Interviewer: How does the starting design, an 88-residue minibinder, sit on its target, an ANR family transcriptional regulator from Escherichia coli?

The target is MNQDKAIYLENKYFSPANEAVRLEREGDYIGAWKKWNDALHYAKGENIDWCIARAEYCKKTGRF

The binder starts as SEEIYRFILELVDAAERAVERLPDPEIRRILRDLLAEVRRAVEGRADEAGLGRVIRAIERVFFEIDAWKMGPAAEYLNSIRGVLKELV

Structure prediction before any mutation:
């Protein structure tokens, strides 16, 4: 558990991606968009497309 | 990787607890069913196609249900999705 949790926490993608979701929950779509773009710096594989899709969702929903 | 499967199931457990605190019974039902699907795929050691279907189910929910309606379960689901992607 601790080793797998440490690997998860050491993957620099998850922290900004989860922060982006938290900001979406708060209705801060500009902040969420910025955090999805931060997560994109660390994203690999299909997480790249996910960050792009969520950033687009935030722009559309936040109307900016 | 038996440790990564156990970690995903811990996230599922946490997500299920968060879902039970949500006020909307339809949102609770949808997320309960999704998390049961995730648990079945992980416990059953689904192949890439099976895990892919579960990943897409999570993604669909994020497009259909605003994150604020999911409460803290949204972060758990996003984490589950991300960890599942490491398996495929």
């Amino acid at each position: 558990m601790n080793q797998d949790k440490a690997i998860y926490l050491e993957n620099k993608y998850f922290s900004p991606a989860n922060e982006a979701v938290r900001l979406e929950r708060e209705g801060d779509y500009i902040g969420a968009w910025k955090k999805w773009n931060d997560a994109l710096h660390y994203a690999k594989g299909e997480n790249i497309d996910w960050c792009i899709a969520r950033a687009e969702y935030c722009k559309k929903t936040g109307r900016f | 990787s038996e440790e990564i499967y156990r970690f995903i199931l811990e996230l599922v457990d946490a997500a299920e607890r968060a879902v039970e605190r949500l006020p909307d019974p339809e949102i609770r039902r949808i997320l309960r069913d999704l998390l049961a699907e995730v648990r079945r795929a992980v416990e059953g050691r689904a192949d890439e196609a099976g895990l892919g279907r579960v990943i897409r189910a999570i993604e669909r929910v994020f497009f259909e249900i605003d994150a604020w309606k999911m409460g803290p379960a949204a972060e758990y689901l996003n984490s589950i999705r991300g960890v599942l992607k490491e398996l495929v």

Designer: Its helices 3 and 4 gather around target W50, with helix 4 also reaching Y8, F14, N18 and V21. The loop between them rests on target R25, and helix 1 meets target D4, K5 and Y8. All structures and binding changes here are computed, not measured.

Interviewer: Binder G52 has no steady target contact. Does G to R at position 52 give the target a stronger partner?

Designer: Yes, a stronger predicted partner, so the mutation is kept. R52 forms a salt bridge with target E46, the likely reason, and helix 1 gains contacts with target N2 and D4.

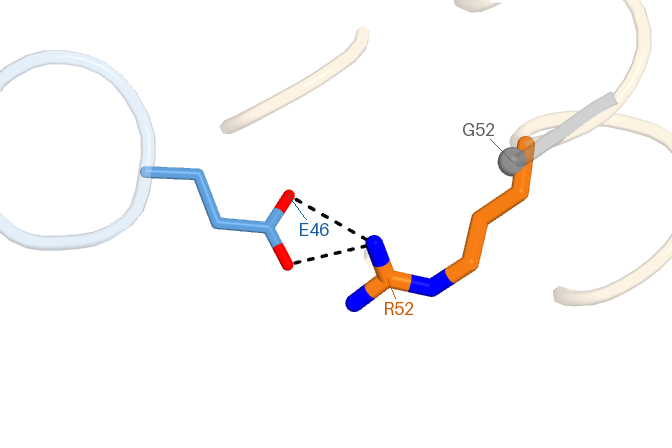
G to R at position 52 beside target E46, with the old side chain gray, the new one orange and target residues blue. The close-ups each come from a single predicted structure, whose polar contacts are dashed; a bond that most other predictions lack is treated as absent in the text.

Interviewer: Binder A14 also lacks a steady contact. Does A to E at position 14 reduce affinity?

Designer: No, predicted affinity seems steady. The glutamate finds no lasting partner either, and alanine stays.

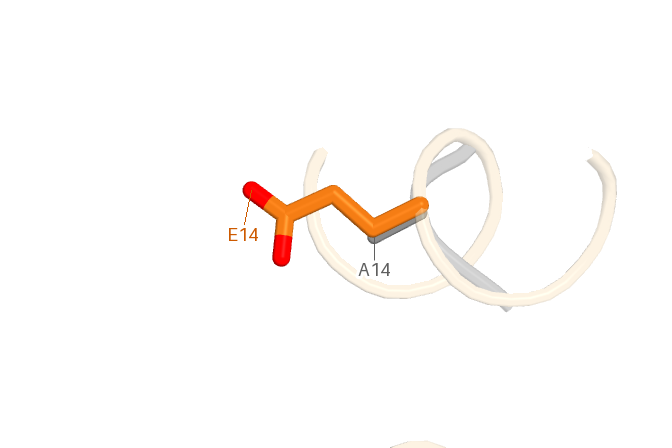
A to E at position 14, with no target residue close enough to draw.

Interviewer: Binder A67 rests on target E24 and R25, and binder K85 pairs with target E46. True or false: A to R at position 67 with K to Q at position 85 weakens binding.

Designer: True, it is predicted to bind far less well. Neither new residue holds a contact, and the binder shifts. Either mutation could be responsible.

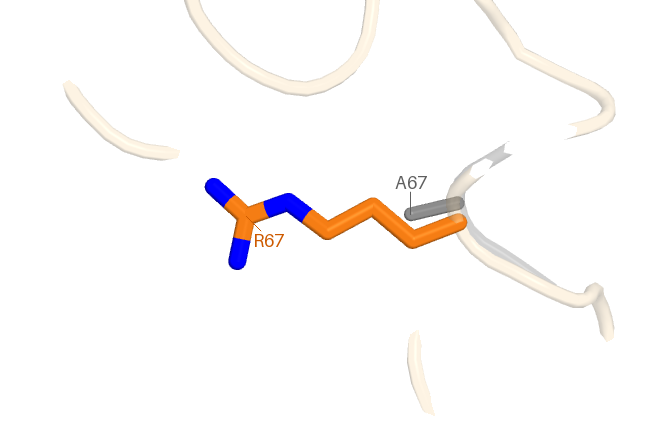
A to R at position 67, with the old binder laid onto the new pose and no target residue nearby.

Interviewer: Binder E3 touches target N2 and D4, while binder R81 hydrogen-bonds to target N47 and lies against W50. Is the binder worse after E to T at position 3 and R to S at position 81?

Designer: Yes, far worse in the prediction. It cannot be placed reliably on the target, so no new contacts explain the loss.

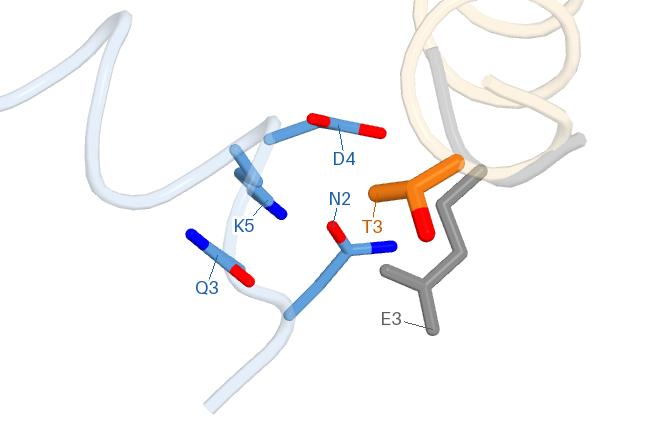
E to T at position 3, overlaid on the earlier pose near target N2 and D4.

Interviewer: Does R to K at position 81 alone, beside target N47 and W50, make a stronger partner?

Designer: No, a much weaker predicted one, with no dependable placement. Lysine keeps the charge, so arginine's flat, hydrogen-bonding tip may be what matters in this design.

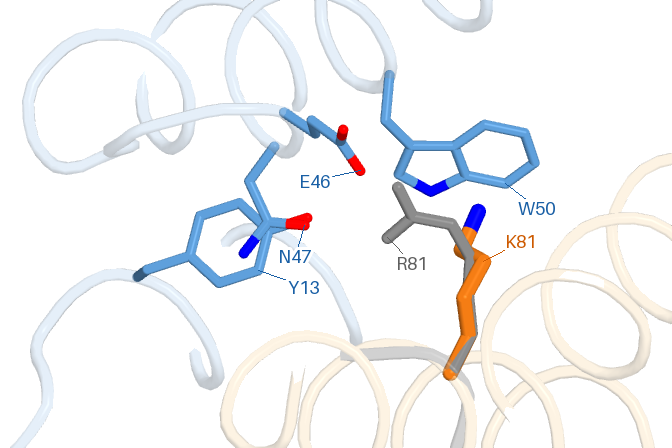
R to K at position 81, overlaid on the earlier pose near target N47 and W50.

Interviewer: Does R to W at position 81, at that same spot, reduce affinity?

Designer: Yes, computed affinity falls sharply, and the placement is again uncertain. A large flat ring apparently cannot stand in for arginine either.

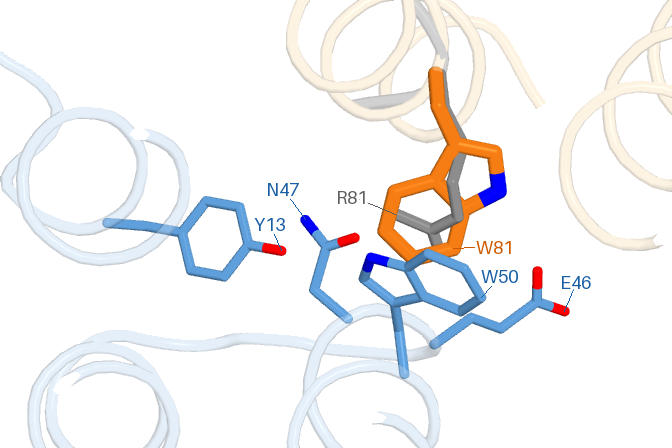
R to W at position 81, overlaid on the earlier pose near target N47 and W50.

Interviewer: Binder N78 hydrogen-bonds to target N18 and W50 and touches V21. True or false: N to F at position 78 weakens binding.

Designer: True, modelled binding is far weaker. The ring reaches target F14, A17 and W36, but the hydrogen bonds vanish. Extra hydrophobic contact probably cannot repay their loss.

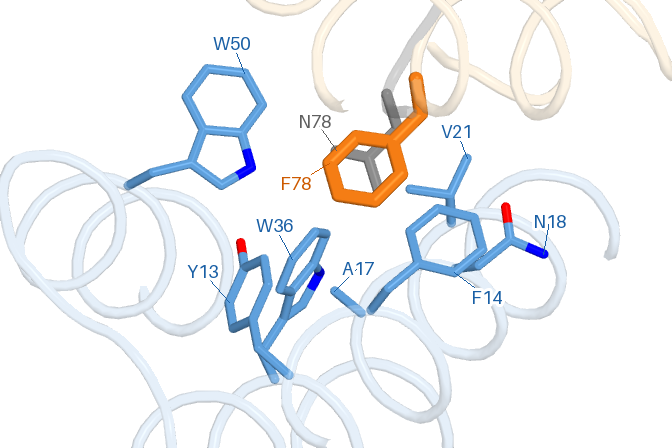
N to F at position 78 among target F14, N18, W36 and W50.

Interviewer: Binder F7 lies against target K5 and Y8, and binder W68 against target R25. Is the binder worse after F to V at position 7 and W to K at position 68?

Designer: No, it is predicted to bind better, and both mutations carry forward. V7 still touches target Y8, and K68 target R25. Helix 1 loses some contacts, so the interface doesn't explain the gain, and neither mutation can take sole credit.

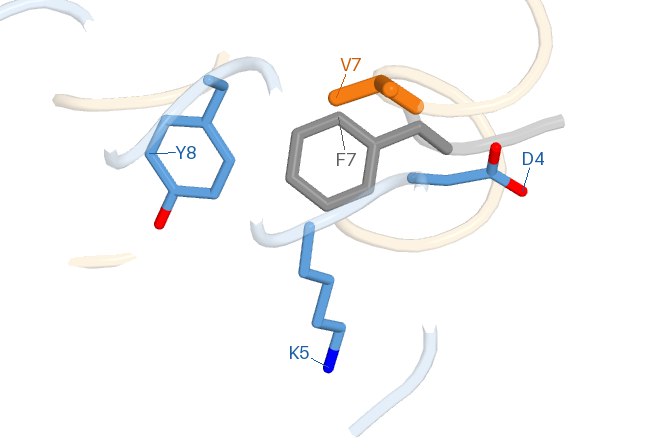
F to V at position 7 beside target D4, K5 and Y8.

Interviewer: Binder E59 touches target W50, and binder A67 sits on target E24 and R25. Do E to D at position 59 and A to P at position 67 make a stronger partner?

Designer: No, a far weaker one is predicted. D59 still meets target W50, while P67 only grazes the target. Proline may distort the loop, though the shorter acid could contribute.

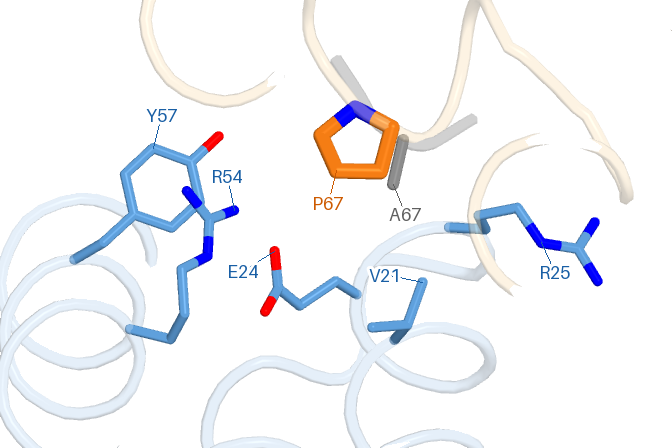
A to P at position 67 near target E24, R25, R54 and Y57.

Interviewer: In the best design so far, A14 still has no steady contact. Does A to E at position 14 reduce affinity now?

Designer: No, expected affinity holds level. E14 now forms a salt bridge with target K5, perhaps too exposed to water to help. Alanine stays.

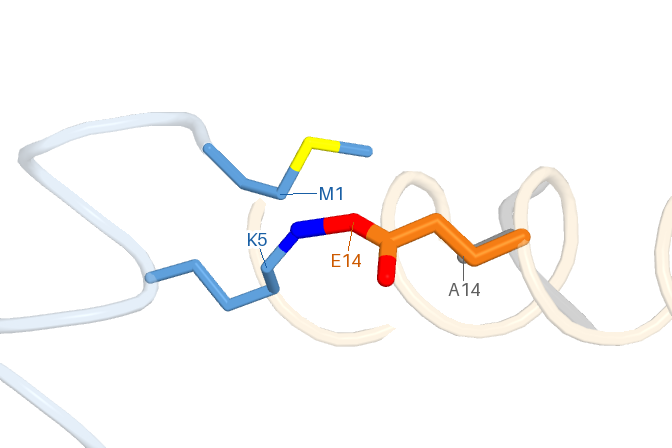
A to E at position 14 near target M1 and K5.

Interviewer: Binder F62 nestles against target V21, W50 and R54, with a backbone hydrogen bond to R54. True or false: F to Y at position 62 weakens binding.

Designer: True, predicted binding drops steeply. Y62 loses the hydrogen bond and the contact with target V21, suggesting that the added hydroxyl fits poorly there.

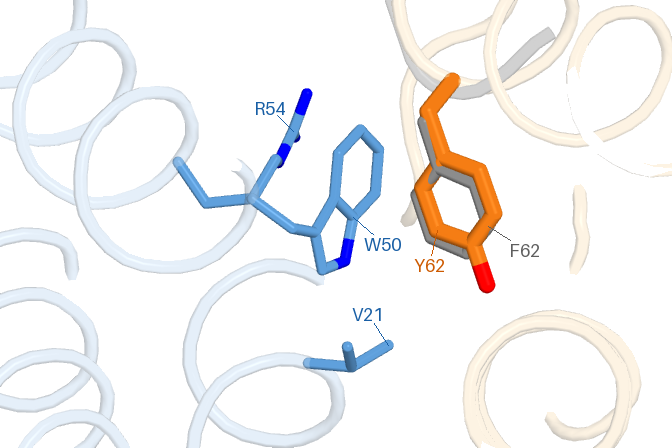
F to Y at position 62 among target V21, W50 and R54.

Interviewer: Binder V83 touches target Y8 and F14. Is the binder worse after V to L at position 83?

Designer: No, modelled binding is about the same. Leucine touches only target F14, which may be hydrophobic contact enough. Valine stays.

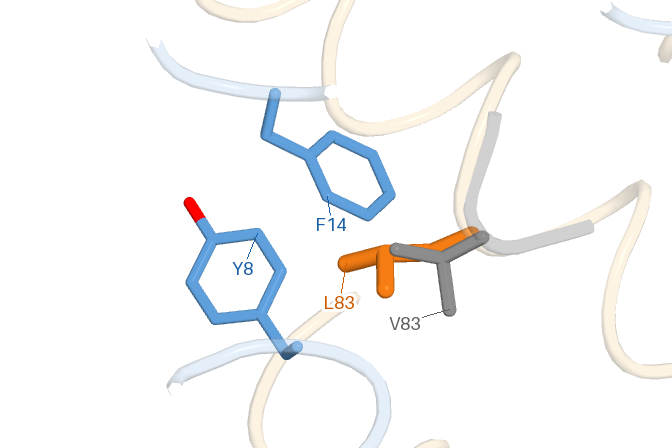
V to L at position 83 beside target Y8 and F14.

Interviewer: Binder E10 brushes target K5, and binder K85 pairs with target E46. Do E to T at position 10 and K to E at position 85 make a stronger partner?

Designer: No, a much weaker predicted one, without a reliable placement. Repulsion between binder E85 and target E46 is plausible, but that mutation isn't isolated.

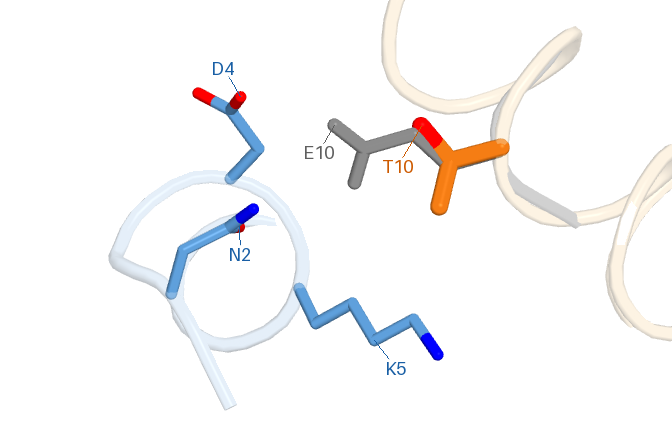
E to T at position 10, overlaid on the earlier pose near target N2, D4 and K5.

Interviewer: Does K to A at position 85, replacing that same partner of target E46, reduce affinity?

Designer: No, predicted affinity rises greatly, making this the best design so far. A85 hardly reaches the target, but binder R56 gains a salt bridge to target E46, and binder R81 a hydrogen bond to E46's backbone. Binder E86 also bonds to target N11. A small side chain probably lets its neighbours engage.

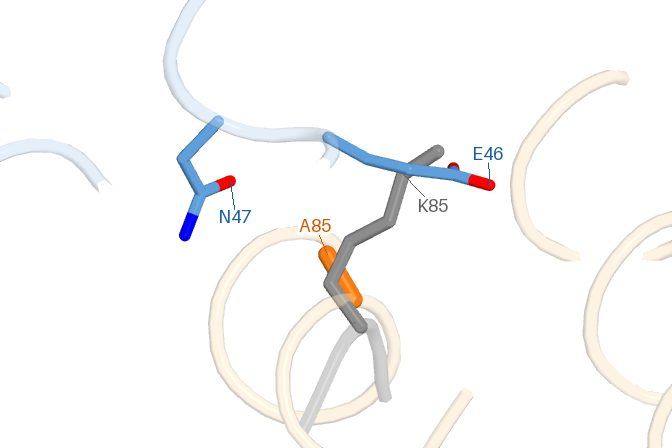
K to A at position 85 near target E46 and N47.

Interviewer: Binder E3 touches the like-charged target D4, and binder R56 pairs with target E46. True or false: E to K at position 3 with R to K at position 56 weakens binding.

Designer: False, it is expected to bind about as well, and neither is kept. K3 touches target D4, while K56 loses the bridge. Relieved repulsion might offset that loss.

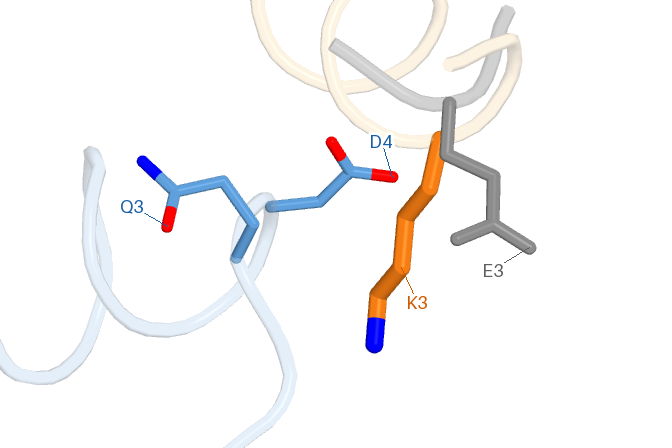
E to K at position 3 beside target Q3 and D4.

Interviewer: Binder A74 touches target R25, and binder R81 engages target E46, N47 and W50. Is the binder worse after A to D at position 74 and R to H at position 81?

Designer: No, computed binding is about the same, and neither carries forward. H81 keeps only target W50, but D74 forms a salt bridge with target R25, and binder E75 gains one with target R22. These may compensate for arginine's lost hydrogen bonds.

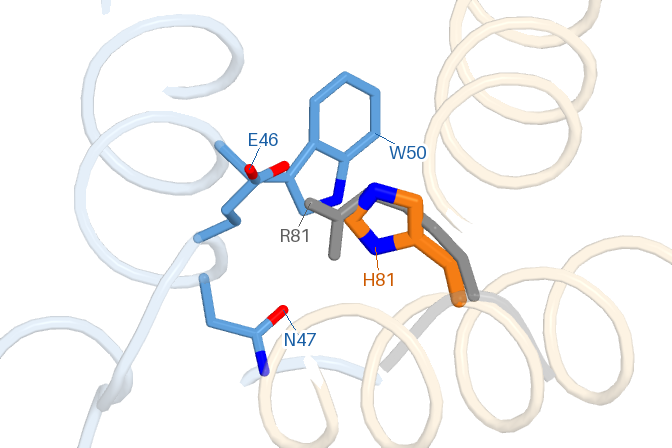
R to H at position 81 near target E46, N47 and W50.

Interviewer: Binder V83 meets target Y8 and F14, while binder A85 skims target E46 and N47. Do V to I at position 83 and A to H at position 85 make a stronger partner?

Designer: No, a weaker one is predicted. I83 keeps only target F14. H85 hydrogen-bonds to target E46, but binder R56 and R81 lose their bonds to it. Histidine may crowd them out, though isoleucine could share the blame.

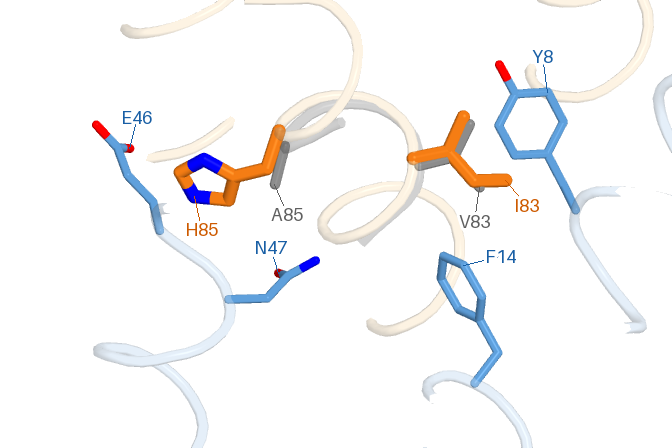
V to I at position 83 and A to H at position 85 near target Y8, F14, E46 and N47.

Interviewer: Binder N78 still bonds to target N18 and W50. Does N to H at position 78 reduce affinity?

Designer: Yes, predicted affinity decreases greatly. H78 touches target A17, V21 and W36 but makes neither hydrogen bond. As with phenylalanine, a ring seems unable to match asparagine's geometry.

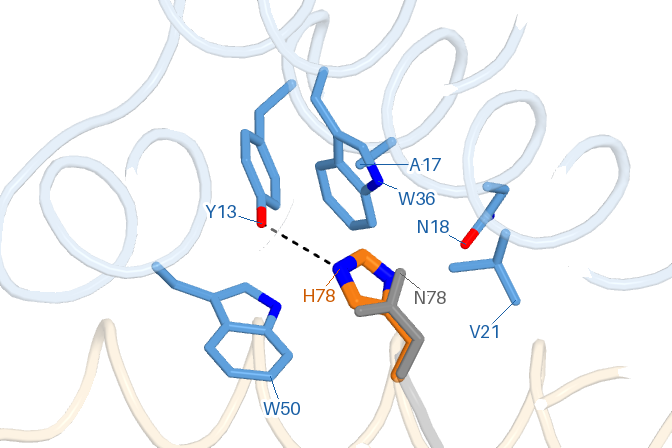
N to H at position 78 among target A17, N18, V21, W36 and W50.

Interviewer: Which design is best overall?

Designer: The one combining G to R at position 52, F to V at position 7, W to K at position 68 and K to A at position 85. It is predicted to bind far better than the start, with a confidently modelled interface.

Its sequence is SEEIYRVILELVDAAERAVERLPDPEIRRILRDLLAEVRRAVEGRADEAGLRRVIRAIERVFFEIDAKKMGPAAEYLNSIRGVLAELV

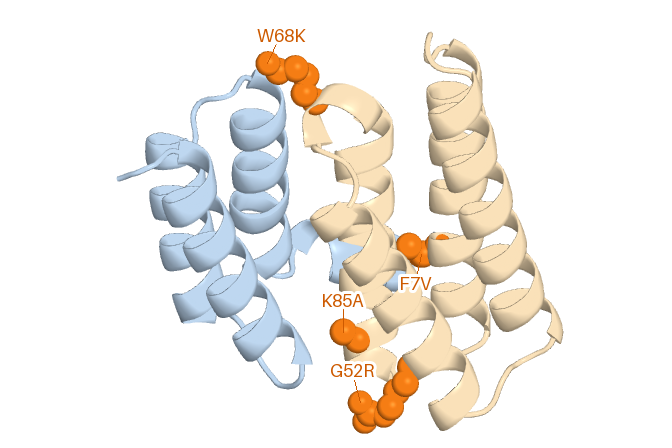
The final complex, with the target pale blue, the binder pale orange and side chains that differ from the start as orange spheres.

Interviewer: What does this target want from a binder?

Designer: The predictions favor a close fit around target W50: phenylalanine at binder position 62, hydrogen-bonding asparagine at 78 and arginine at 81, where histidine is tolerated in a design that also has aspartate at 74. Target E46 is best served by arginines at 52 and 56, with a small alanine at 85. Valine or leucine at 83 suits target F14, and positions 7 and 68 need no aromatic rings.

They disfavor rings at 78, tyrosine at 62, and lysine or tryptophan at 81. Replacing binder A67 or enlarging A85 also looks risky, though that rests largely on paired mutations. An added contact is no guarantee of better predicted binding, especially when it costs existing hydrogen bonds.